Editing a minibinder against a Saprospiraceae lipoprotein

The binder covers a surface made mostly of loop, with a short stretch of helix alongside, on a lipoprotein from a Saprospiraceae bacterium. Leucine, valine and proline side chains lie here among serines and acidic residues.

The target, which may be one domain of the protein: MKLHNLFILVILITGCSKNVQQTDWKIGEGMEFYLTELPVSHSYSVDYSKLDLDLIPLEDTPVIRYNDIKKYFKKDHTLELNITNDKILFGQTGINGKMFVVTLDKNPVYCGFYWPVYSSAICNYVFLQFPLLTDGMQTSDKINLILANTGVPDPRAHSGLMDRLKADDKLIE

The starting binder, 80 residues long: MRKRADNWARQFTEILFDADEISFQTYDGTEYVLKKDDDGRVRIYEVTDDGPEEVASYDTDDPNAEKAVVEYLRELIEAQ

Predicted starting complex, target first:
């Protein structure tokens, strides 16, 4: 009698561990990167931490989906991706980059600028660069989110984003 | 459409009056530069092959200038 009850308990314990992990998030779930509907160039005089992001129309589909994010390194805000950077379609931009918005479950969290590696202009906020490619044939699965201005609160440290990345086993502390 | 264009117009106008310059492209790819110039005027430039061309100008001392900029930009974006 007692031995059969222990059997059942052990079986139930061993069966639960694999049902929790989600590895196939839909568009609109988790951390995503969207281009703005109209391309917006960086202007050095703007305080982007004060923008009303709810007023900024975004493209319908993200350029980086949550599924594309393999790991997020909290120490330096580097993303390791499941894709290479040649698959990320930011499009052409001038030396002042173009705006993107980071969302959590489609809610805007902060803006930043895709910054071409050949630009010598100065960004005053968050920017995203791909590694410099000398011959154009090399690709990378890493991207960096860089905050150039230390005089504003760091939007990359948003607790909701960090907690979500940790819950989904994407955050490296 | 009208709501999206209004959101853009209000956002660009707020940036322009706070930070003196902003640029964007409309849906057809035309570049516009909005500037608050030293002479007390706000100007909207369309970037053409011949360089920037002034398409609107407003006196910043006019209490209606900010509204006029919003309405110009909303109509500009809606026309796309």
């Amino acid at each position: 009698m007692k031995l059969h009850n222990l059997f059942i308990l052990v079986i139930l314990i061993t069966g639960c561990s694999k049902n929790v992990q989600q590895t196939d998030w839909k568009i609109g779930e988790g951390m995503e990167f969207y281009l703005t509907e109209l391309p917006v160039s960086h202007s050095y005089s703007v305080d982007y931490s004060k923008l009303d992001l709810d007023l900024i129309p975004l493209e319908d589909t993200p350029v980086i989906r949550y599924n594309d994010i393999k790991k997020y390194f909290k120490k330096d805000h580097t993303l390791e991706l499941n894709i290479t950077n040649d698959k990320i379609l930011f499009g052409q931009t001038g030396i002042n980059g173009k705006m993107f918005v980071v969302t959590l479950d489609k809610n805007p969290v902060y803006c930043g600028f895709y910054w071409p590696v050949y630009s010598s202009a100065i960004c005053n906020y968050v920017f995203l660069q791909f590694p410099l490619l000398t011959d154009g044939m090399q690709t990378s699965d890493k991207i960096n989110l860089i905050l150039a201005n230390t005089g504003v609160p760091d939007p990359r440290a948003h607790s909701g984003l960090m907690d979500r990345l940790k819950a989904d086993d994407k955050l490296i502390e | 459409m009208r709501k999206r264009a209004d959101n853009w117009a209000r956002q660009f106008t707020e940036i322009l009056f706070d930070a003196d310059e902003i640029s964007f492209q409309t849906y057809d790819g035309t570049e516009y530069v909005l500037k608050k110039d030293d002479d007390g005027r706000v100007r909207i430039y369309e970037v053409t092959d011949d360089g920037p061309e002034e398409v609107a100008s407003y006196d910043t001392d006019d209490p209606n200038a900010e509204k006029a900029v919003v309405e110009y930009l909303r109509e500009l974006i809606e026309a796309q």

All structures and binding effects here are computed rather than measured, so experiments might show something different.

At the start, the binder's first helix lays Trp8 and Phe12 against target Leu38 and Val40, and its first strand forms a backbone hydrogen bond with target Pro39. Each trial edits the template, meaning the best design so far, and is compared with it. Edits are carried forward only when they produce a new template.

What would you expect from changing alanine 19 to glutamate? Weaker binding is expected. Ala19, in a binder loop, rests against target Ser45 and Val46, whereas the glutamate variant cannot be placed reliably on the target. A long, charged side chain may be too much for this spot.

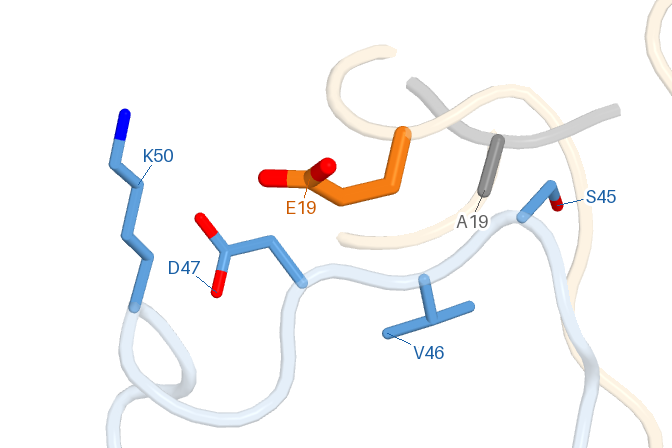
Alanine 19 to glutamate near target Ser45, Val46, Asp47 and Lys50, with the old side chain gray, the new one orange and target residues blue. The close-ups each come from a single predicted structure, whose polar contacts are dashed; only those that persist from model to model count as bonds in the text.

Would phenylalanine 24 to isoleucine be expected to bind less well than the template? Yes, weaker binding is predicted. Phe24, on the first strand, only grazes target Leu38 and Pro39, yet isoleucine leaves the docking uncertain. Such light contact hardly explains the loss, so the ring may also support the binder's fold.

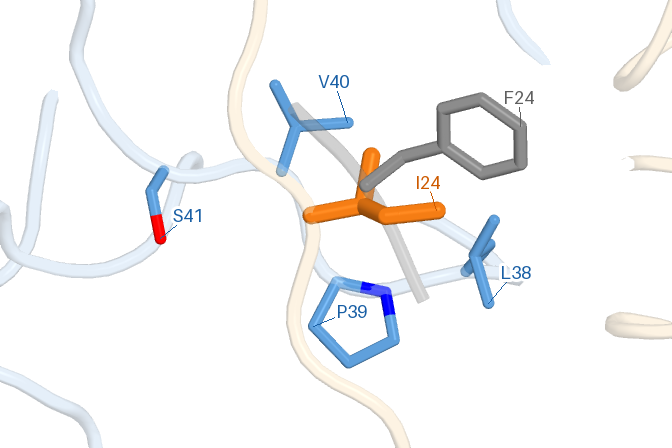
Phenylalanine 24 to isoleucine, with target Leu38, Pro39, Val40 and Ser41.

What happens to predicted affinity with isoleucine 77 to valine? It falls steeply. Ile77 reaches from the second helix to target Leu38, and with valine no dependable complex emerges. Valine is just one carbon smaller, which suggests that this nonpolar contact needs the full reach.

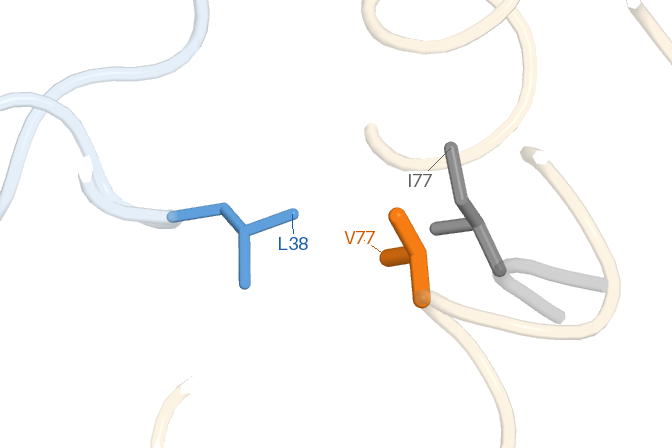
Isoleucine 77 to valine, with target Leu38.

Could phenylalanine 12 to valine boost predicted binding? No, it is expected to reduce binding greatly. Phe12 covers target Leu38 and Val40, while the valine variant has no clear position on the target. A small branched group probably cannot replace the ring's broad face.

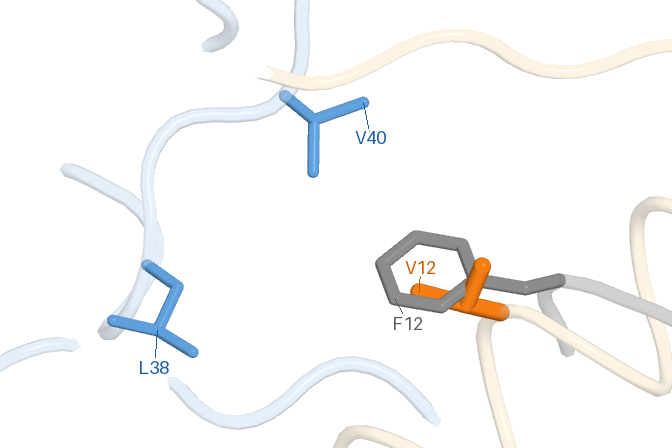
Phenylalanine 12 to valine, with target Leu38 and Val40.

What would you expect from threonine 26 to isoleucine? Expect roughly unchanged binding. Either residue at this first-strand position just brushes target Leu38, so the added nonpolar bulk seems to find little to cover. Binder Gln11 picks up contact with target Leu55, to no evident benefit.

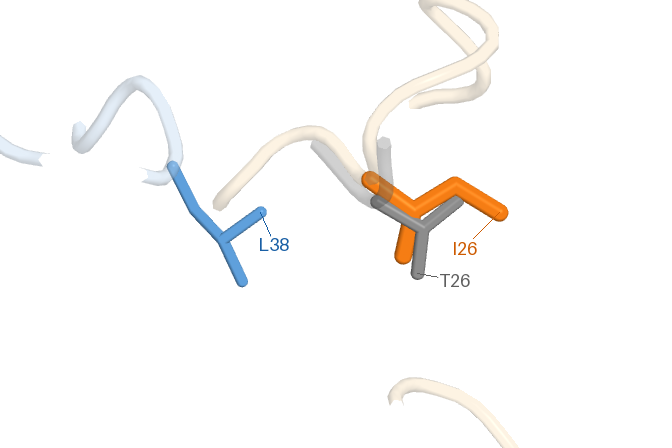
Threonine 26 to isoleucine, with target Leu38.

Would phenylalanine 12 to tryptophan be expected to bind less well than the template? Yes, weaker binding is predicted. The fit against target Leu38 and Val40 gives way to an uncertain arrangement. Tryptophan costs less than valine, perhaps because it remains aromatic, but its larger ring may not suit the space.

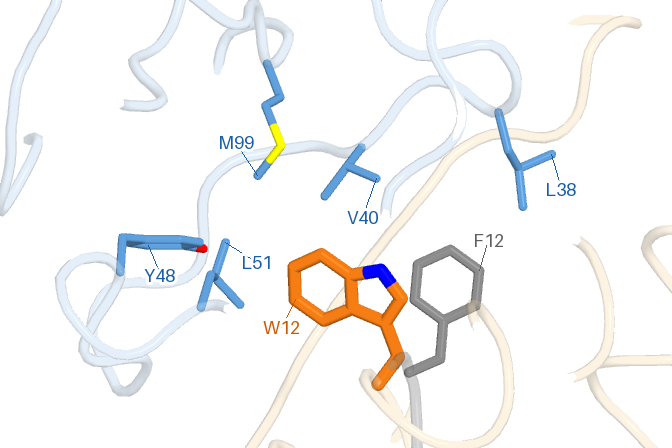
Phenylalanine 12 to tryptophan, with target Leu38, Val40, Tyr48, Leu51 and Met99.

What happens to computed affinity with arginine 10 to tyrosine? It holds steady. Arg10, on the first helix, skims target Leu55, and tyrosine makes no lasting contact, although binder Asn7 now meets target Pro57. Position 10 appears peripheral in this template.

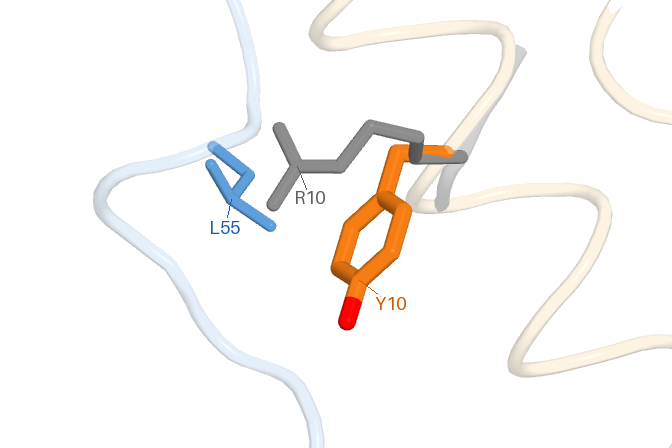
Arginine 10 to tyrosine, with target Leu55.

Could phenylalanine 24 to leucine boost modelled binding? No, a large drop is predicted. The light touch on target Leu38 and Pro39 is replaced by a complex too uncertain to interpret. Since isoleucine also loses ground, nonpolar character alone seems insufficient here.

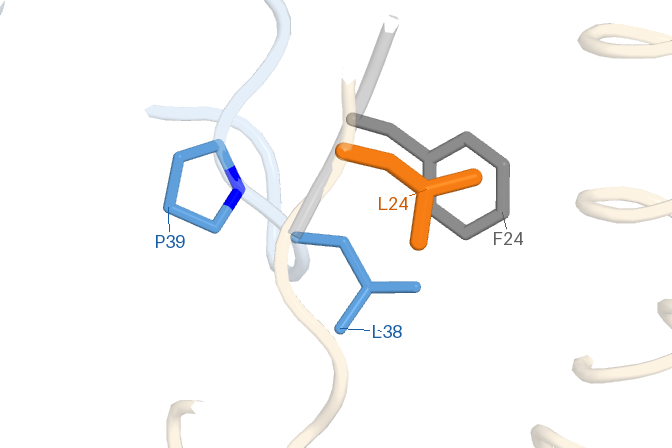
Phenylalanine 24 to leucine, with target Leu38 and Pro39.

What would you expect from threonine 26 to valine? Expect about the same binding. Valine swaps a hydroxyl for a methyl and stays at the fringe of target Leu38, while binder Asp20 gains contact with target Ser45. As with isoleucine, the hydroxyl looks dispensable, and removing it earns nothing.

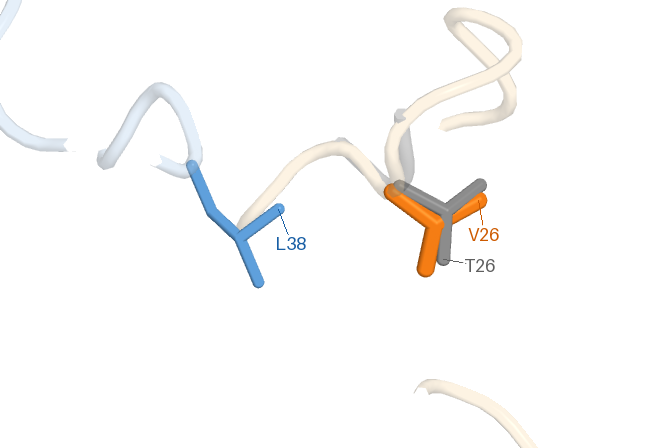
Threonine 26 to valine, with target Leu38.

Would asparagine 7 to leucine be expected to bind less well than the template? No, much better binding is predicted, and this becomes the template. Asn7, on the first helix, lies against target Leu55, whereas leucine settles against Pro57. Both target residues are nonpolar, so a hydrocarbon side chain plausibly suits them better than an amide that prefers water or hydrogen bonds.

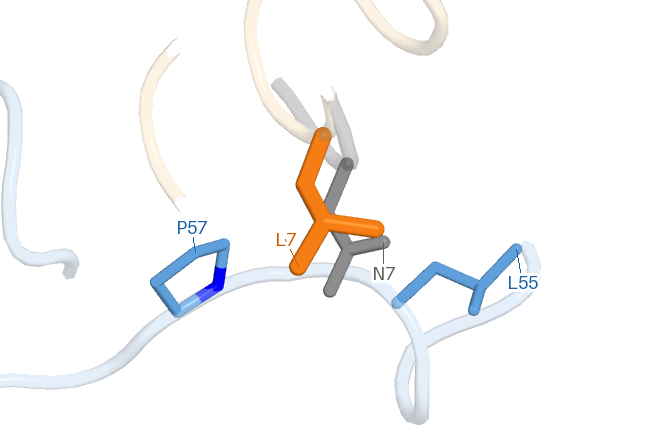
Asparagine 7 to leucine, with target Leu55 and Pro57.

What happens to modelled affinity with phenylalanine 12 to methionine? It falls sharply. The ring's contacts with target Leu38 and Val40 give way to an unsettled placement, even with Leu7 present. Taken with valine and tryptophan, this suggests a need for a rigid, flat side chain of phenylalanine's size.

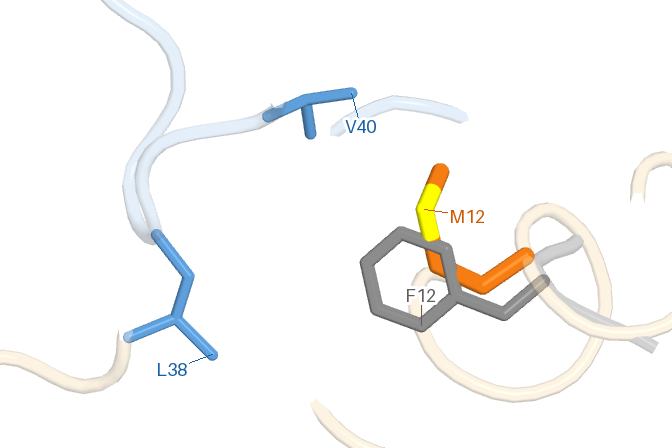
Phenylalanine 12 to methionine, with target Leu38 and Val40.

Could alanine 19 to serine boost computed binding? Yes, a gain is predicted, and serine joins the template. It touches target Ser45 and Val46 just as alanine does, so the contacts do not explain the improvement. Set beside glutamate, the result suggests that this loop accepts polarity in a small, uncharged side chain.

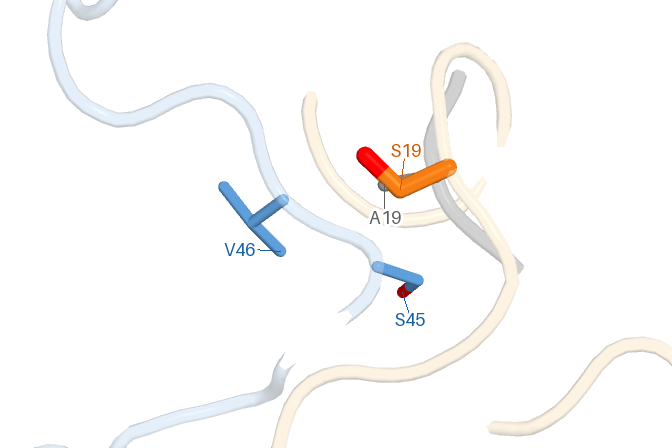
Alanine 19 to serine, with target Ser45 and Val46.

What would you expect from arginine 4 to serine together with glutamine 11 to phenylalanine? Stronger binding is expected; both first-helix edits enter the template. Ser4 replaces arginine's salt bridge to target Glu37 with a hydrogen bond and stays against Pro57. Gln11 touches target Leu55 and hydrogen bonds to the backbone of Asp52, while Phe11 gives up that bond and nestles among Leu51, Leu55 and Ile56.

Binder Leu7 and Arg10 also gain contact with target Leu55, though binder Glu14 comes near the like charge of target Asp52. Burying a ring in a nonpolar patch is a plausible benefit, but neither edit is tested alone, so neither can take the credit.

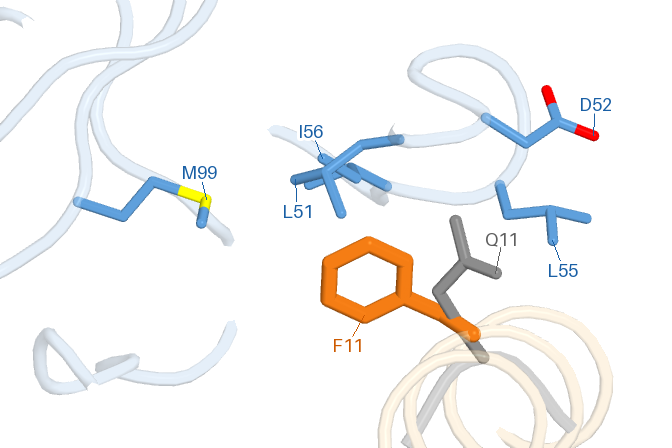
Glutamine 11 to phenylalanine, with target Leu51, Asp52, Leu55, Ile56 and Met99.

Would aspartate 18 to arginine be expected to bind less well than the template? No, comparable binding is predicted. Asp18, at the end of the first helix, has no persistent target contact, and arginine only just reaches target Lys50. Reversing the charge probably matters little at so exposed an edge.

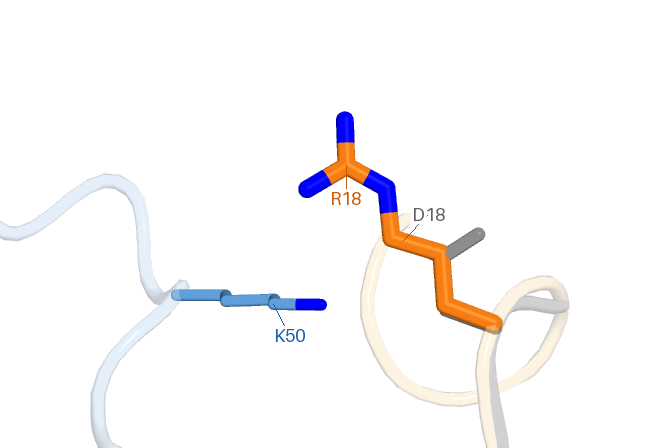
Aspartate 18 to arginine, with target Lys50.

What happens to predicted affinity with tryptophan 8 to glutamine? It falls. Trp8 spans target Thr36, Glu37, Leu38, Val40, Ile56 and Pro57 and hydrogen bonds to Glu37, but glutamine retains only Leu38 and Pro57. Binder Ser4 loses its bond to Glu37, and Leu7 and Arg10 leave target Leu55. New backbone hydrogen bonds, from binder Met1 to target Asp60 and binder Lys3 to target Glu37, apparently cannot make up for the broad ring.

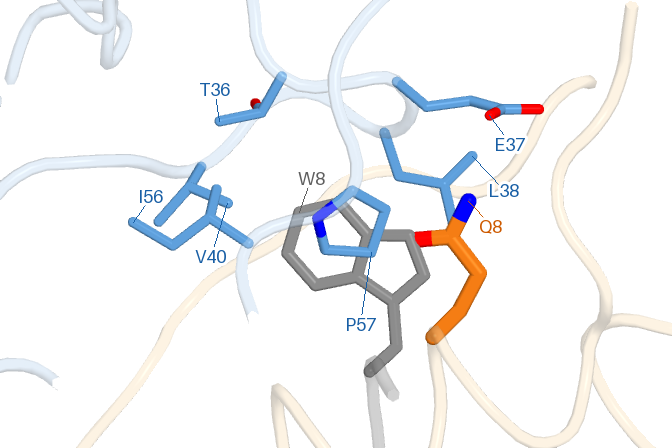
Tryptophan 8 to glutamine, with target Thr36, Glu37, Leu38, Val40, Ile56 and Pro57.

Could phenylalanine 24 to histidine boost modelled binding? No, it is predicted to weaken binding severely. Phe24 now sits against target Leu38, and histidine keeps no stable contact. Binder Ser19 also leaves target Val46, and backbone hydrogen bonds from binder Glu21 to target Ser43 and binder Ser23 to target Ser41 disappear. With the isoleucine and leucine results, this suggests that a ring both flat and nonpolar holds the strand in place.

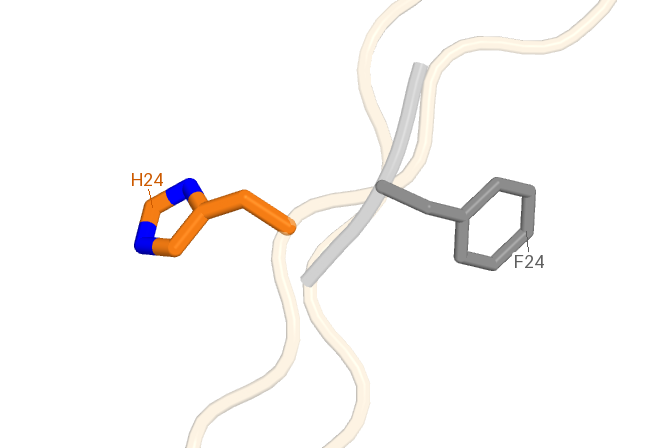
Phenylalanine 24 to histidine, with the old binder laid onto the new pose and no target residue close enough to draw.

What would you expect from isoleucine 15 to threonine? Stronger binding is expected, making this the template. Ile15, on the first helix, contacts target Val46 and Leu51, while threonine keeps only Val46. The contacts do not explain the gain, though a smaller side chain might ease crowding now that binder Phe11 also reaches Leu51.

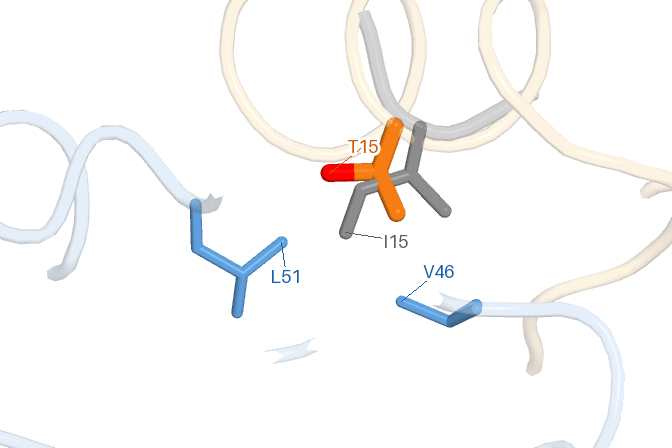
Isoleucine 15 to threonine, with target Val46 and Leu51.

Would aspartate 20 to threonine be expected to bind less well than the template? No, similar binding is predicted, so aspartate stays. Both versions of this loop residue make a backbone hydrogen bond with target Ser45, and threonine trades aspartate's packing there for a further hydrogen bond. The shared backbone bond may matter more than the side chain.

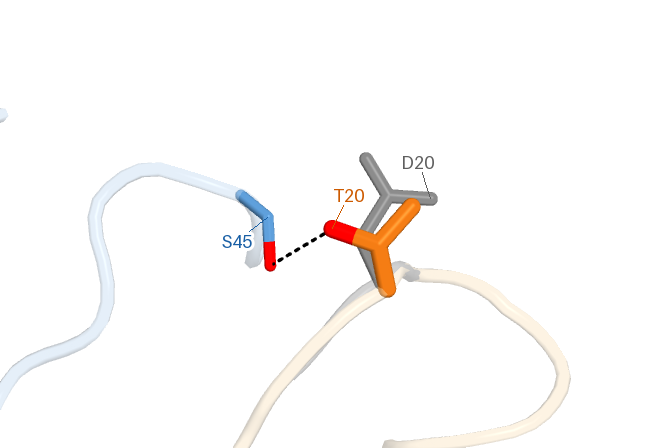
Aspartate 20 to threonine, with target Ser45.

The best design overall carries Ser4, Leu7, Phe11, Thr15 and Ser19. It is predicted to bind far better than the start, with a confidently modelled interface.

Its sequence: MRKSADLWARFFTETLFDSDEISFQTYDGTEYVLKKDDDGRVRIYEVTDDGPEEVASYDTDDPNAEKAVVEYLRELIEAQ

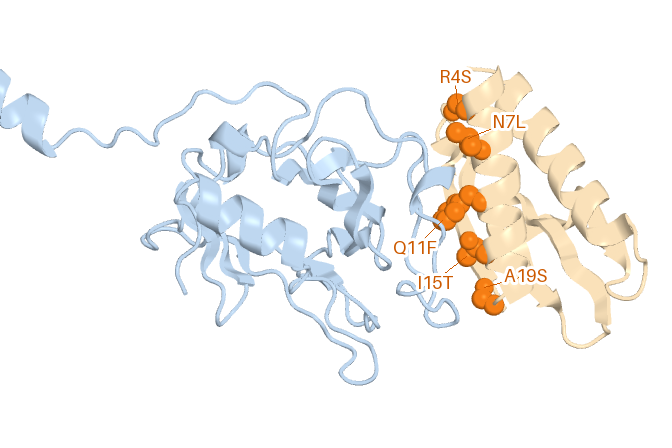
The whole final complex, with the target pale blue, the binder pale orange and side chains that differ from the start as orange spheres.

The predictions favor close nonpolar cover of target Leu38 and Val40, supplied by binder Trp8, Phe12, Phe24 and Ile77. For the patch of target Leu51, Leu55, Ile56 and Pro57, they favor leucine at binder position 7 and phenylalanine at 11, the latter supported only together with Ser4. Near target Ser45 and Val46, they prefer modest, uncharged polar residues, binder Thr15 and Ser19.

The modelled interface also holds backbone hydrogen bonds from the binder's loop and first strand to target Pro39, Ser41, Ser43 and Ser45, and hydrogen bonds from binder Ser4, Trp8 and Tyr27 to target Glu37. Binder positions 10, 18, 20 and 26 tolerate the edits tried. The predictions argue against replacing the rings at 8, 12 and 24, even with other nonpolar residues at the latter two, against shortening Ile77, and against glutamate at 19.